The target was the EIIA 2 component of a phosphoenolpyruvate-dependent sugar PTS family porter from Coriobacteriales.

Target sequence: MVDLVQASHVFLDCPARDVNEALHAIADHAVELGIGTDADAIFKALRSREDMGSTGMTDGYAIPHAMAPEVKETAVIVLKLSGDTAWKTMDEAPVVYAIALLVPAEEGASVHLELLSKIARVLTHANFRTEMENATDAETIAAAINKRLHD

Starting minibinder sequence: MTREEKILAEFTGGMSRKEKIIFYKNVIKLGKKEKKNEKKIKKEDLEQMESFDRAAKESLKLEEEELAK

The predicted pose of the binder on its target:
Amino acid sequence: MVDLVQASHVFLDCPARDVNEALHAIADHAVELGIGTDADAIFKALRSREDMGSTGMTDGYAIPHAMAPEVKETAVIVLKLSGDTAWKTMDEAPVVYAIALLVPAEEGASVHLELLSKIARVLTHANFRTEMENATDAETIAAAINKRLHD
Amino acid sequence: MTREEKILAEFTGGMSRKEKIIFYKNVIKLGKKEKKNEKKIKKEDLEQMESFDRAAKESLKLEEEELAK
């Protein structure tokens, strides 16, 4: 099974003041990791999705996501936000974790939708949220997400 | 709208009707798989999962009705 989240995809103590800085960080990290080829294009794809309605959810999570031709492999990038990030959420709780899904445009909507469906279910599990709250390192965070994204 | 309905609406922002139908069908299919593994899931989680599944089924019905028009 190919892991969508490696420990190197997890960025602890991300200092973002607002959603735009968080999305820029995701896009920059995608290029640094070799997941994508154009940080500005990836940021714009993430921003375009955010414009359709905040991806800030409940319980301290946000799920930014995009399909773009500049994404070269399907991957998840995780930010643990270090402070007060201005990101609108459904329950007014601040975002602590941004779990970003990036999918190449050529993989098609079906792959993107399947993975979003898995992430949506993962967020309903209290045991997942407890594992993330207790985690102190990137490997633990990556493992918690990966074991729930596998078929 | 319930909390679960709001979560589903936020995930489906930007999706076409056909994409929403695929998404909701996937959510429901995954929920059936989770119920088969019920002993791996704490009792407290079952109510949230069932509420989420109901919201997905209702949303799917509405999208399929609109597509049929």
């Amino acid at each position: 099974m190919v892991d969508l989240v490696q420990a190197s995809h997890v960025f602890l103590d991300c200092p973002a003041r607002d959603v735009n800085e968080a999305l820029h960080a995701i896009a920059d990290h995608a290029v640094e990791l070799g997941i994508g080829t154009d940080a500005d294009a990836i940021f714009k794809a993430l921003r375009s999705r955010e414009d359709m309605g905040s991806t800030g959810m409940t319980d301290g999570y946000a799920i930014p996501h995009a399909m773009a031709p500049e994404v070269k492999e399907t991957a998840v990038i995780v930010l643990k936000l270090s402070g007060d990030t201005a990101w609108k959420t459904m329950d007014e709780a601040p975002v602590v974790y941004a779990i970003a899904l990036l999918v190449p445009a050529e993989e098609g909507a079906s792959v993107h939708l399947e993975l979003l469906s898995k992430i949506a279910r993962v967020l309903t599990h209290a045991n997942f949220r407890t594992e993330m709250e207790n985690a102190t390192d990137a490997e633990t965070i990556a493992a918690a997400i990966n074991k729930r994204l596998h078929d | 709208m319930t909390r679960e309905e709001k979560i589903l609406a936020e995930f489906t922002g930007g999706m076409s009707r056909k994409e929403k139908i695929i998404f909701y069908k996937n959510v429901i299919k995954l929920g059936k798989k989770e119920k088969k593994n019920e002993k791996k899931i704490k009792k407290e989680d079952l109510e949230q999962m069932e509420s989420f599944d109901r919201a997905a089924k209702e949303s799917l019905k509405l999208e399929e009705e609109e597509l049929a028009k």

All structures were predicted, and each effect was derived by comparing computed interfaces rather than by measurement.

Our calculations indicated that replacing F with M at binder position 11 was neutral toward complex formation. In the first helix, F11 had rested against a hydrophobic patch formed by target M57, I63, L116, I119, A120 and L123. Methionine, also large and nonpolar, reached all of these except L123, while binder I7 gained a contact with target A120. The starting design remained the parent.

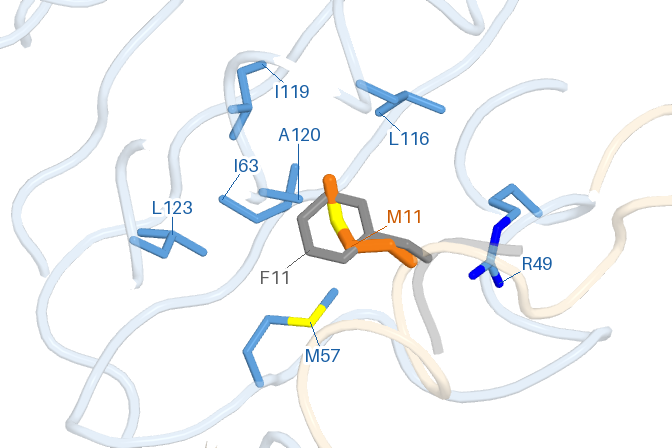
F to M at position 11 beside target M57, I63, L116 and L123, with the old side chain in gray, the new one in orange and target residues in blue. The close-ups each come from a single predicted structure, whose polar contacts are dashed; the text counts only contacts that most of the models share.

The variant combining F to V at position 11 with D to N at position 45 declined from the parent in predicted affinity. Valine reached only M57 and L116 of the target patch. In the third helix, N45 kept the hydrogen bond to the backbone of target A126 and added one to N127. Poorer filling of the patch was a plausible cause, although the lost negative charge could also have mattered.

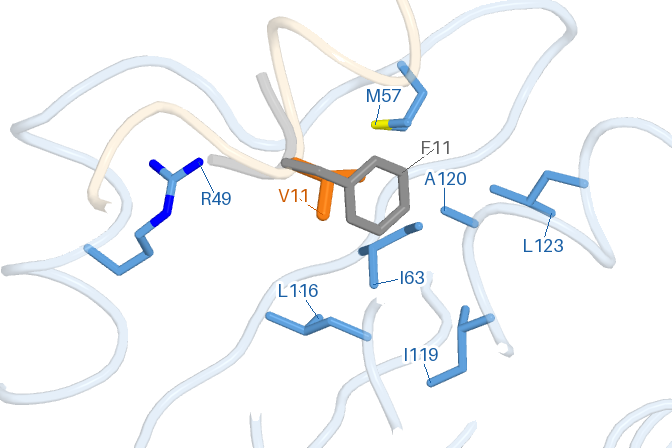
F to V at position 11, with target M57, I63, L116, I119, A120 and L123.

Under G to E at position 13 and E to M at position 19, modelled affinity held steady. Position 13 traded a backbone hydrogen bond with target R49 for packing against M52. In the second helix, methionine lay against target L113 as glutamate had, so its greater hydrophobicity brought no new partner.

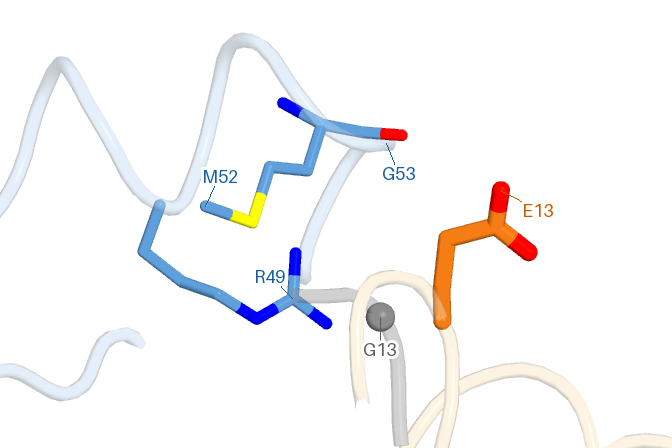
G to E at position 13, with target R49, M52 and G53.

The affinity of the variant with D to R at position 53 was estimated to be far lower than the parent's. D53, in the third helix, had formed a salt bridge with target R121. Arginine found no lasting contact, and binder V27 lost its backbone hydrogen bond to R121. The charge reversal probably turned an attraction into a repulsion.

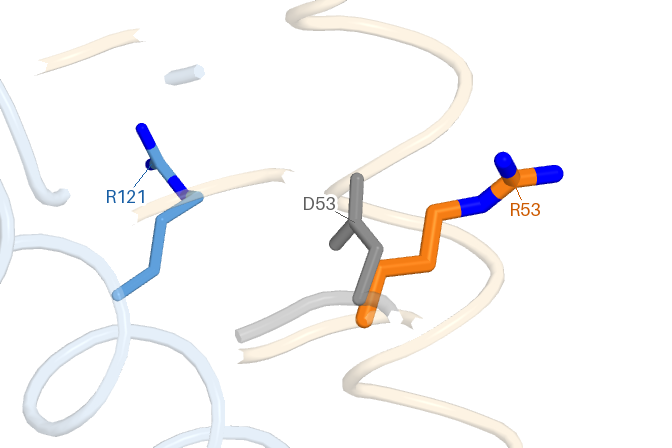
D to R at position 53, with target R121.

For this binder, Q to Y at position 48 was predicted to help binding. The glutamine, in the third helix, had only grazed target T124 and R129, whereas tyrosine packed against T124, perhaps because its ring offered a broader, more rigid surface. Elsewhere, binder I7 gained target T58, F11 lost target L116, and V27 lost its hydrogen bond to target R121. This variant became the parent.

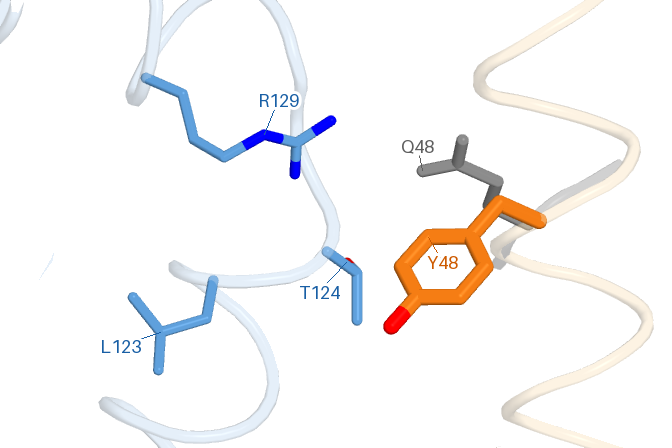
Q to Y at position 48, with target L123, T124 and R129.

The calculations indicated that K to I at position 6, together with E to Q at position 10, neither favored nor disfavored the complex. Both first-helix positions kept their contacts, including those with target M90, and Q10 added a hydrogen bond to the backbone of target S54. Any benefit may have been offset in the binder's third helix, where M49 and F52 parted from target H125 and A120, respectively. Neither replacement was kept.

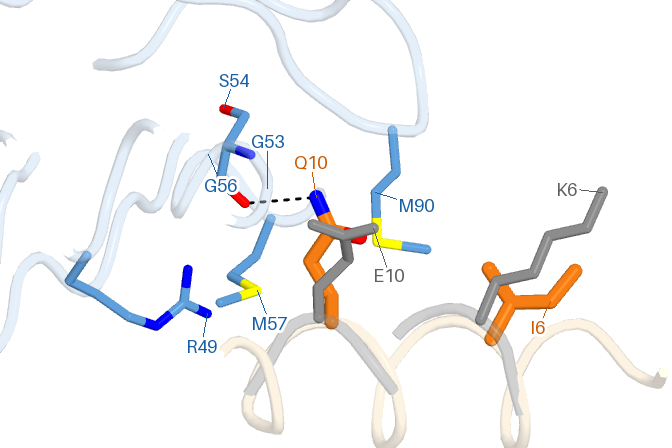
E to Q at position 10 and K to I at position 6, with target R49, S54, M57 and M90.

F to M at position 11, now made in the parent carrying Y48, brought a decline in computed affinity. Methionine touched target M57, I63 and A120, just as phenylalanine did in this parent, and the only loss was between binder I7 and target M90. The contacts did not clearly explain the decline, but a replacement tolerated in one background had proved costly in another.

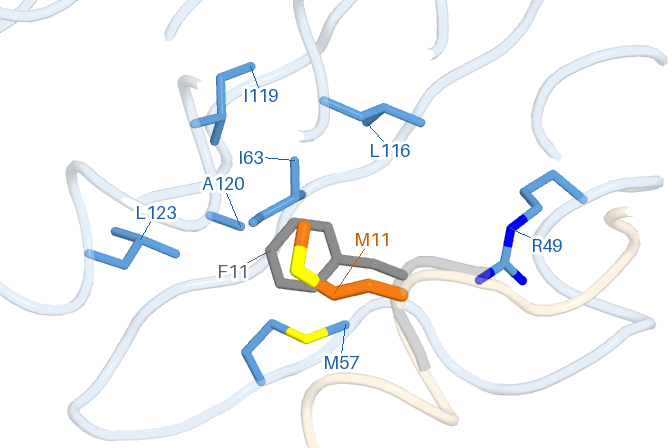
F to M at position 11, with target M57, I63, A120 and their neighbors.

With A to K at position 9 and E to G at position 10, predicted affinity went up. Alanine had made no stable contact, while lysine lay against target M90, presumably through the nonpolar part of its long side chain. Glycine gave up the glutamate's packing on target M57 and M90 but kept the backbone hydrogen bond to R49.

Nearby, binder F11 regained target L116, I7 left target T58 and M90, and G13 lost its hydrogen bond to target R49. The first helix may have settled differently, although neither replacement could be credited alone. Both joined Y48 in the new parent.

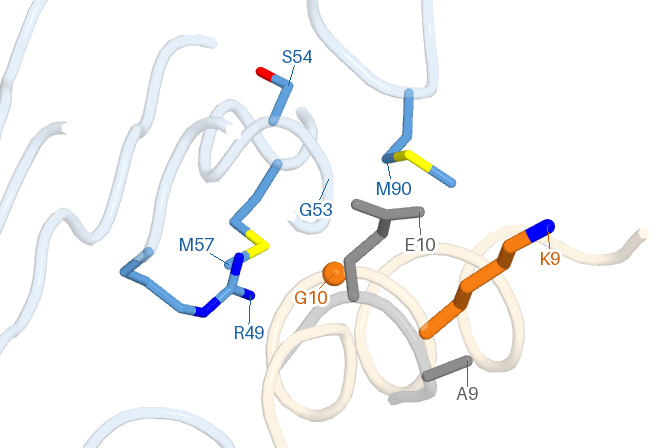
E to G at position 10 and A to K at position 9, with target R49, M57 and M90.

For D to K at position 45, estimated affinity was far below that of the parent. Aspartate had only brushed target A126 in this background, lysine made no persistent contact, and binder M49 lost its packing on target H125. These small changes did not account for so large a drop, which may have reflected a local preference for negative charge.

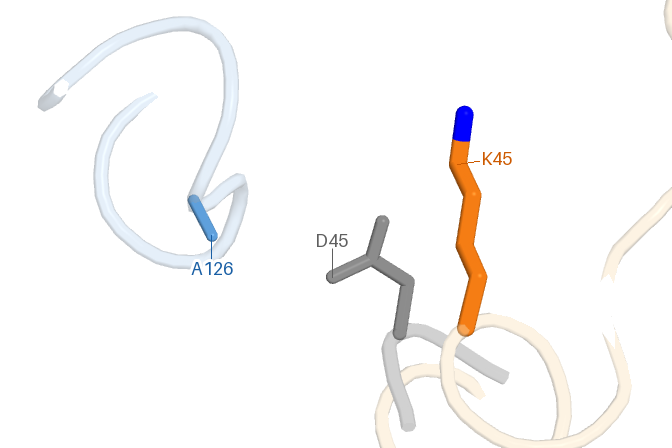
D to K at position 45, with target A126.

A to M at position 55 was binding-neutral in the model. Neither side chain engaged the target from this site in the third helix, so the added nonpolar bulk apparently had no target surface to cover.

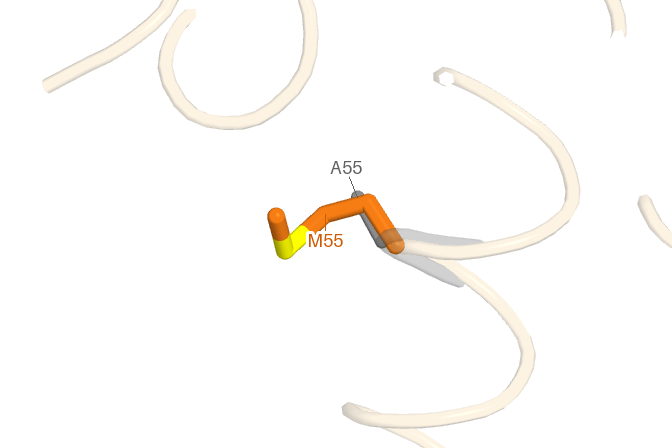
A to M at position 55, with no target residue near enough to be drawn.

Our calculations found G to A at position 13, paired with V to I at position 27, neutral toward complex formation. Alanine, like glycine, only skimmed target R49 and M52, and it also approached G53. In the second helix, isoleucine preserved the valine's packing on target S117 and restored the backbone hydrogen bond to R121, while binder I7 regained target T58. Each site seemed to have room for an extra carbon, but the parent was retained.

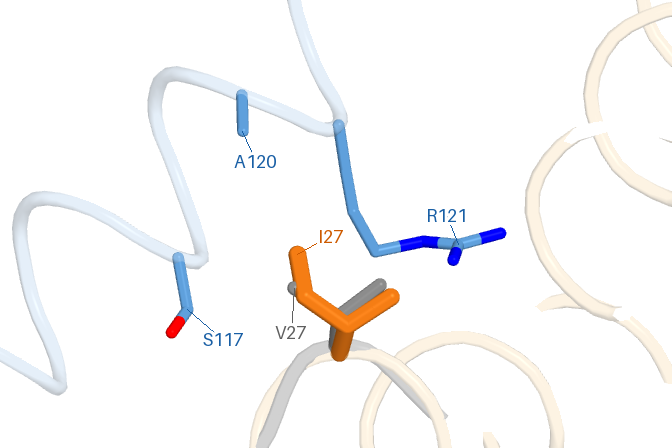
V to I at position 27, with target S117, A120 and R121.

D to W at position 45 registered a decline from the parent in predicted affinity. Tryptophan packed against target N127 in place of the aspartate's glancing contact with A126, and binder M49 again lost target H125. Every variant that removed D45 had fared worse, suggesting that a small acidic residue suited this site for reasons its direct contacts did not reveal.

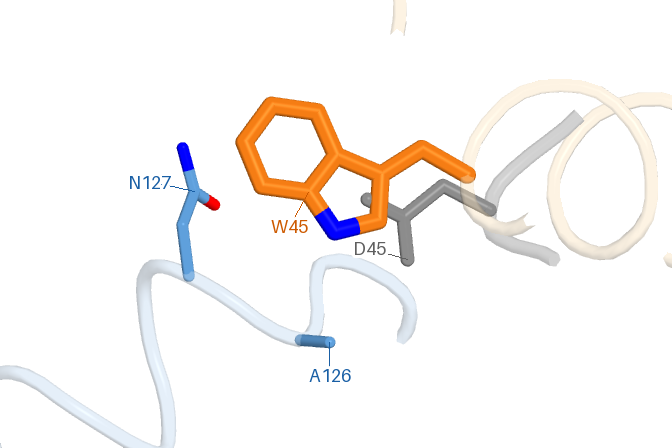
D to W at position 45, with target A126 and N127.

Under V to D at position 27, computed affinity fell sharply. Aspartate abandoned the valine's contact with target S117 to pack against R121 and form a salt bridge with it, and binder F23 lost target A120. The new ion pair probably could not repay the cost of drawing a charge out of water into a site that had accommodated nonpolar valine and isoleucine.

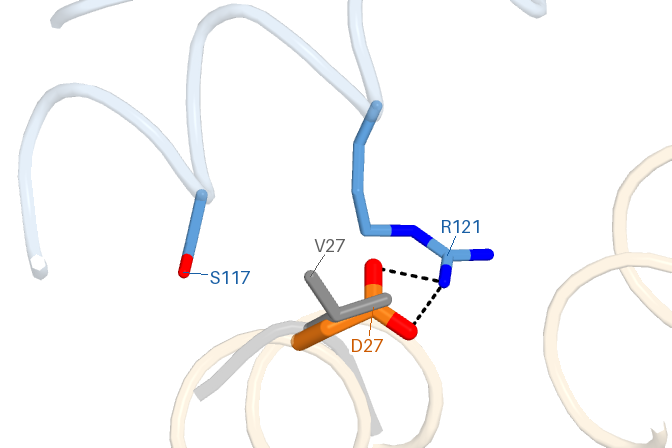
V to D at position 27, with target S117 and R121.

The variant with R to E at position 3 and L to Y at position 30 was estimated to bind more weakly than the parent. Position 3 lost its packing on target T58 and its salt bridge to D59, as might be expected when an acid faces another acid. Tyrosine packed on and hydrogen-bonded to target E114 and kept K118, but surrendered the leucine's contacts with S117 and R121. Binder K6 and K9 also left target M90, and F11 left target L116. Contacts gained elsewhere evidently did not compensate, and either replacement could have been responsible.

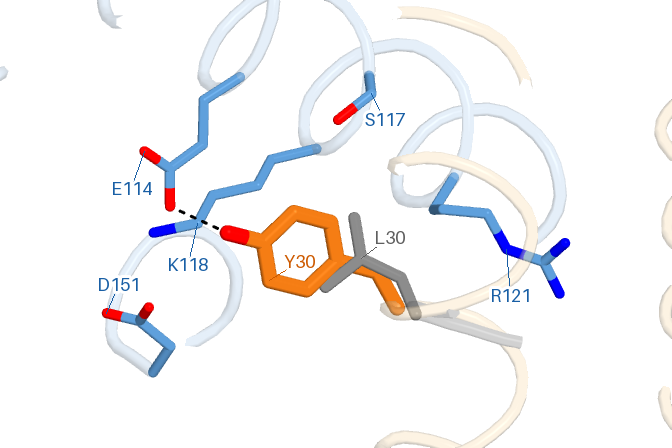
L to Y at position 30, with target E114, S117, K118 and R121.

On its own, G to A at position 13 was predicted neither to help nor to hinder binding. The added methyl group stayed at the fringe of target R49, M52 and G53. Binder M49 lost target H125 here too, making that loss an unlikely sole explanation for the declines at position 45.

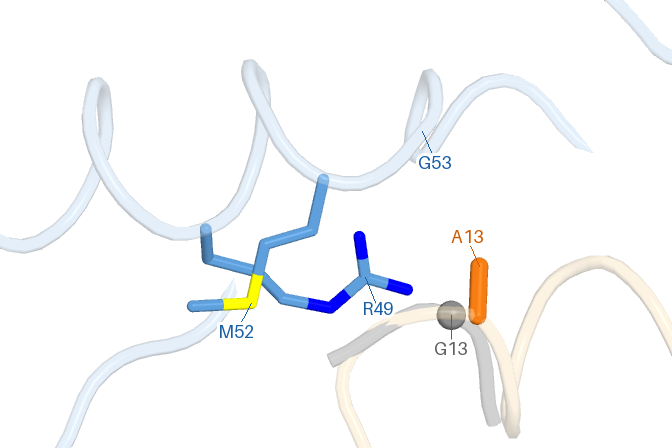
G to A at position 13, with target R49, M52 and G53.

By our calculations, I to E at position 22 with A to M at position 55 left complex formation about as favorable as before. Glutamate maintained the isoleucine's contact with target L113 and added packing and a hydrogen bond to S110, while binder M55 again stayed clear of the target. Position 22 probably tolerated a charge because it lay near the rim of the interface, within reach of water.

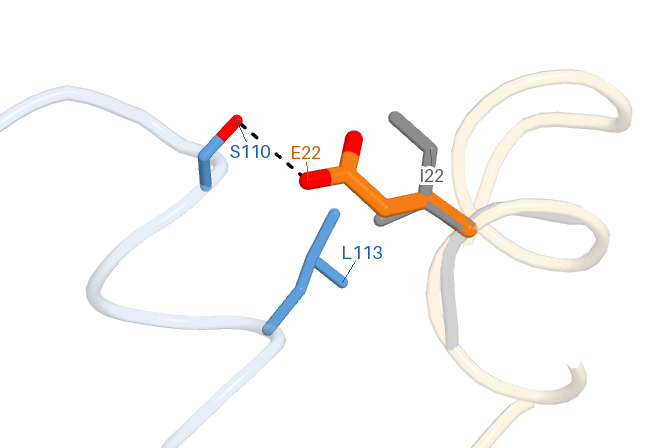
I to E at position 22, with target S110 and L113.

F to P at position 23 produced a steep decline in modelled affinity. Phenylalanine had covered target L116, S117 and A120 and made a backbone hydrogen bond to S117, whereas proline scarcely reached L113 and S117. Binder F11 shifted from target I119 and L123 toward S117, and binder E19 lost target L113. Proline lacks the amide hydrogen that a helix uses, so it may have distorted the second helix as well as removing the ring.

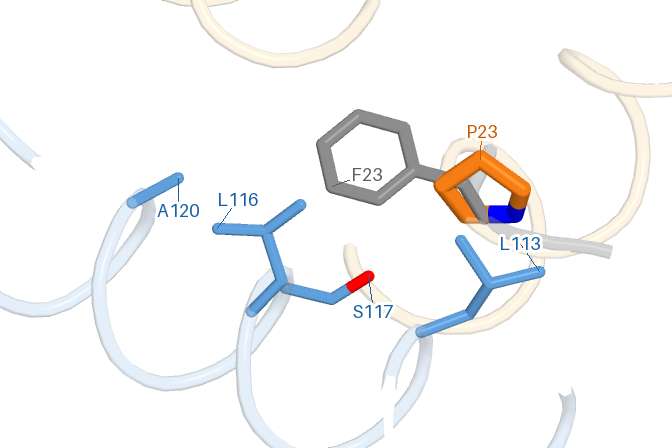
F to P at position 23, with target L113, L116, S117 and A120.

With G to A at position 13 and L to M at position 30, expected affinity stayed level. Alanine remained peripheral, and methionine kept the leucine's contacts with target S117, K118 and R121 while extending to E114. A flexible nonpolar chain appeared to be an adequate substitute, but the variant did not displace the parent.

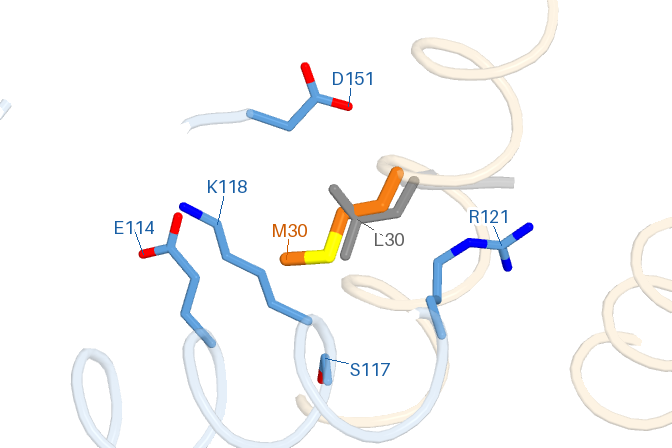
L to M at position 30, with target E114, S117, K118 and R121.

The best design therefore carried A to K at position 9, E to G at position 10 and Q to Y at position 48. It was predicted to bind far better than the starting design, and its interface was modelled with confidence.

Final sequence: MTREEKILKGFTGGMSRKEKIIFYKNVIKLGKKEKKNEKKIKKEDLEYMESFDRAAKESLKLEEEELAK

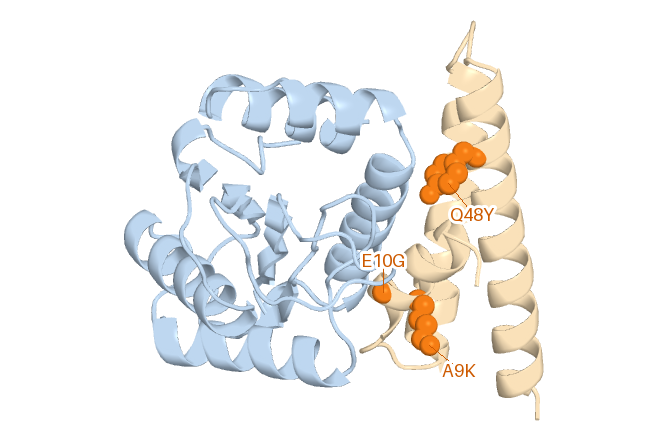
The whole final complex, with the target in pale blue, the binder in pale orange and the side chains that differ from the start as orange spheres.

Overall, the predictions favored phenylalanines at binder positions 11 and 23 over the target's hydrophobic patch around L116 and A120, supported by medium-sized nonpolar side chains at positions 27 and 30. Complementary charges surrounded this core, with binder D53 and E34 paired with target R121, R3 with target D59, and K33 with target D151, although only D53 among these was tested alone. Aspartate was also preferred at position 45, as were K9 and G10 together and tyrosine at position 48, even though Y48 held no steady contact in the final model.

Binder positions 13, 19, 22 and 55 tolerated the replacements tried. The predictions disfavored positive charge at positions 45 and 53, tryptophan at 45, proline at 23 and aspartate at 27, where even a new salt bridge was a poor exchange for nonpolar packing.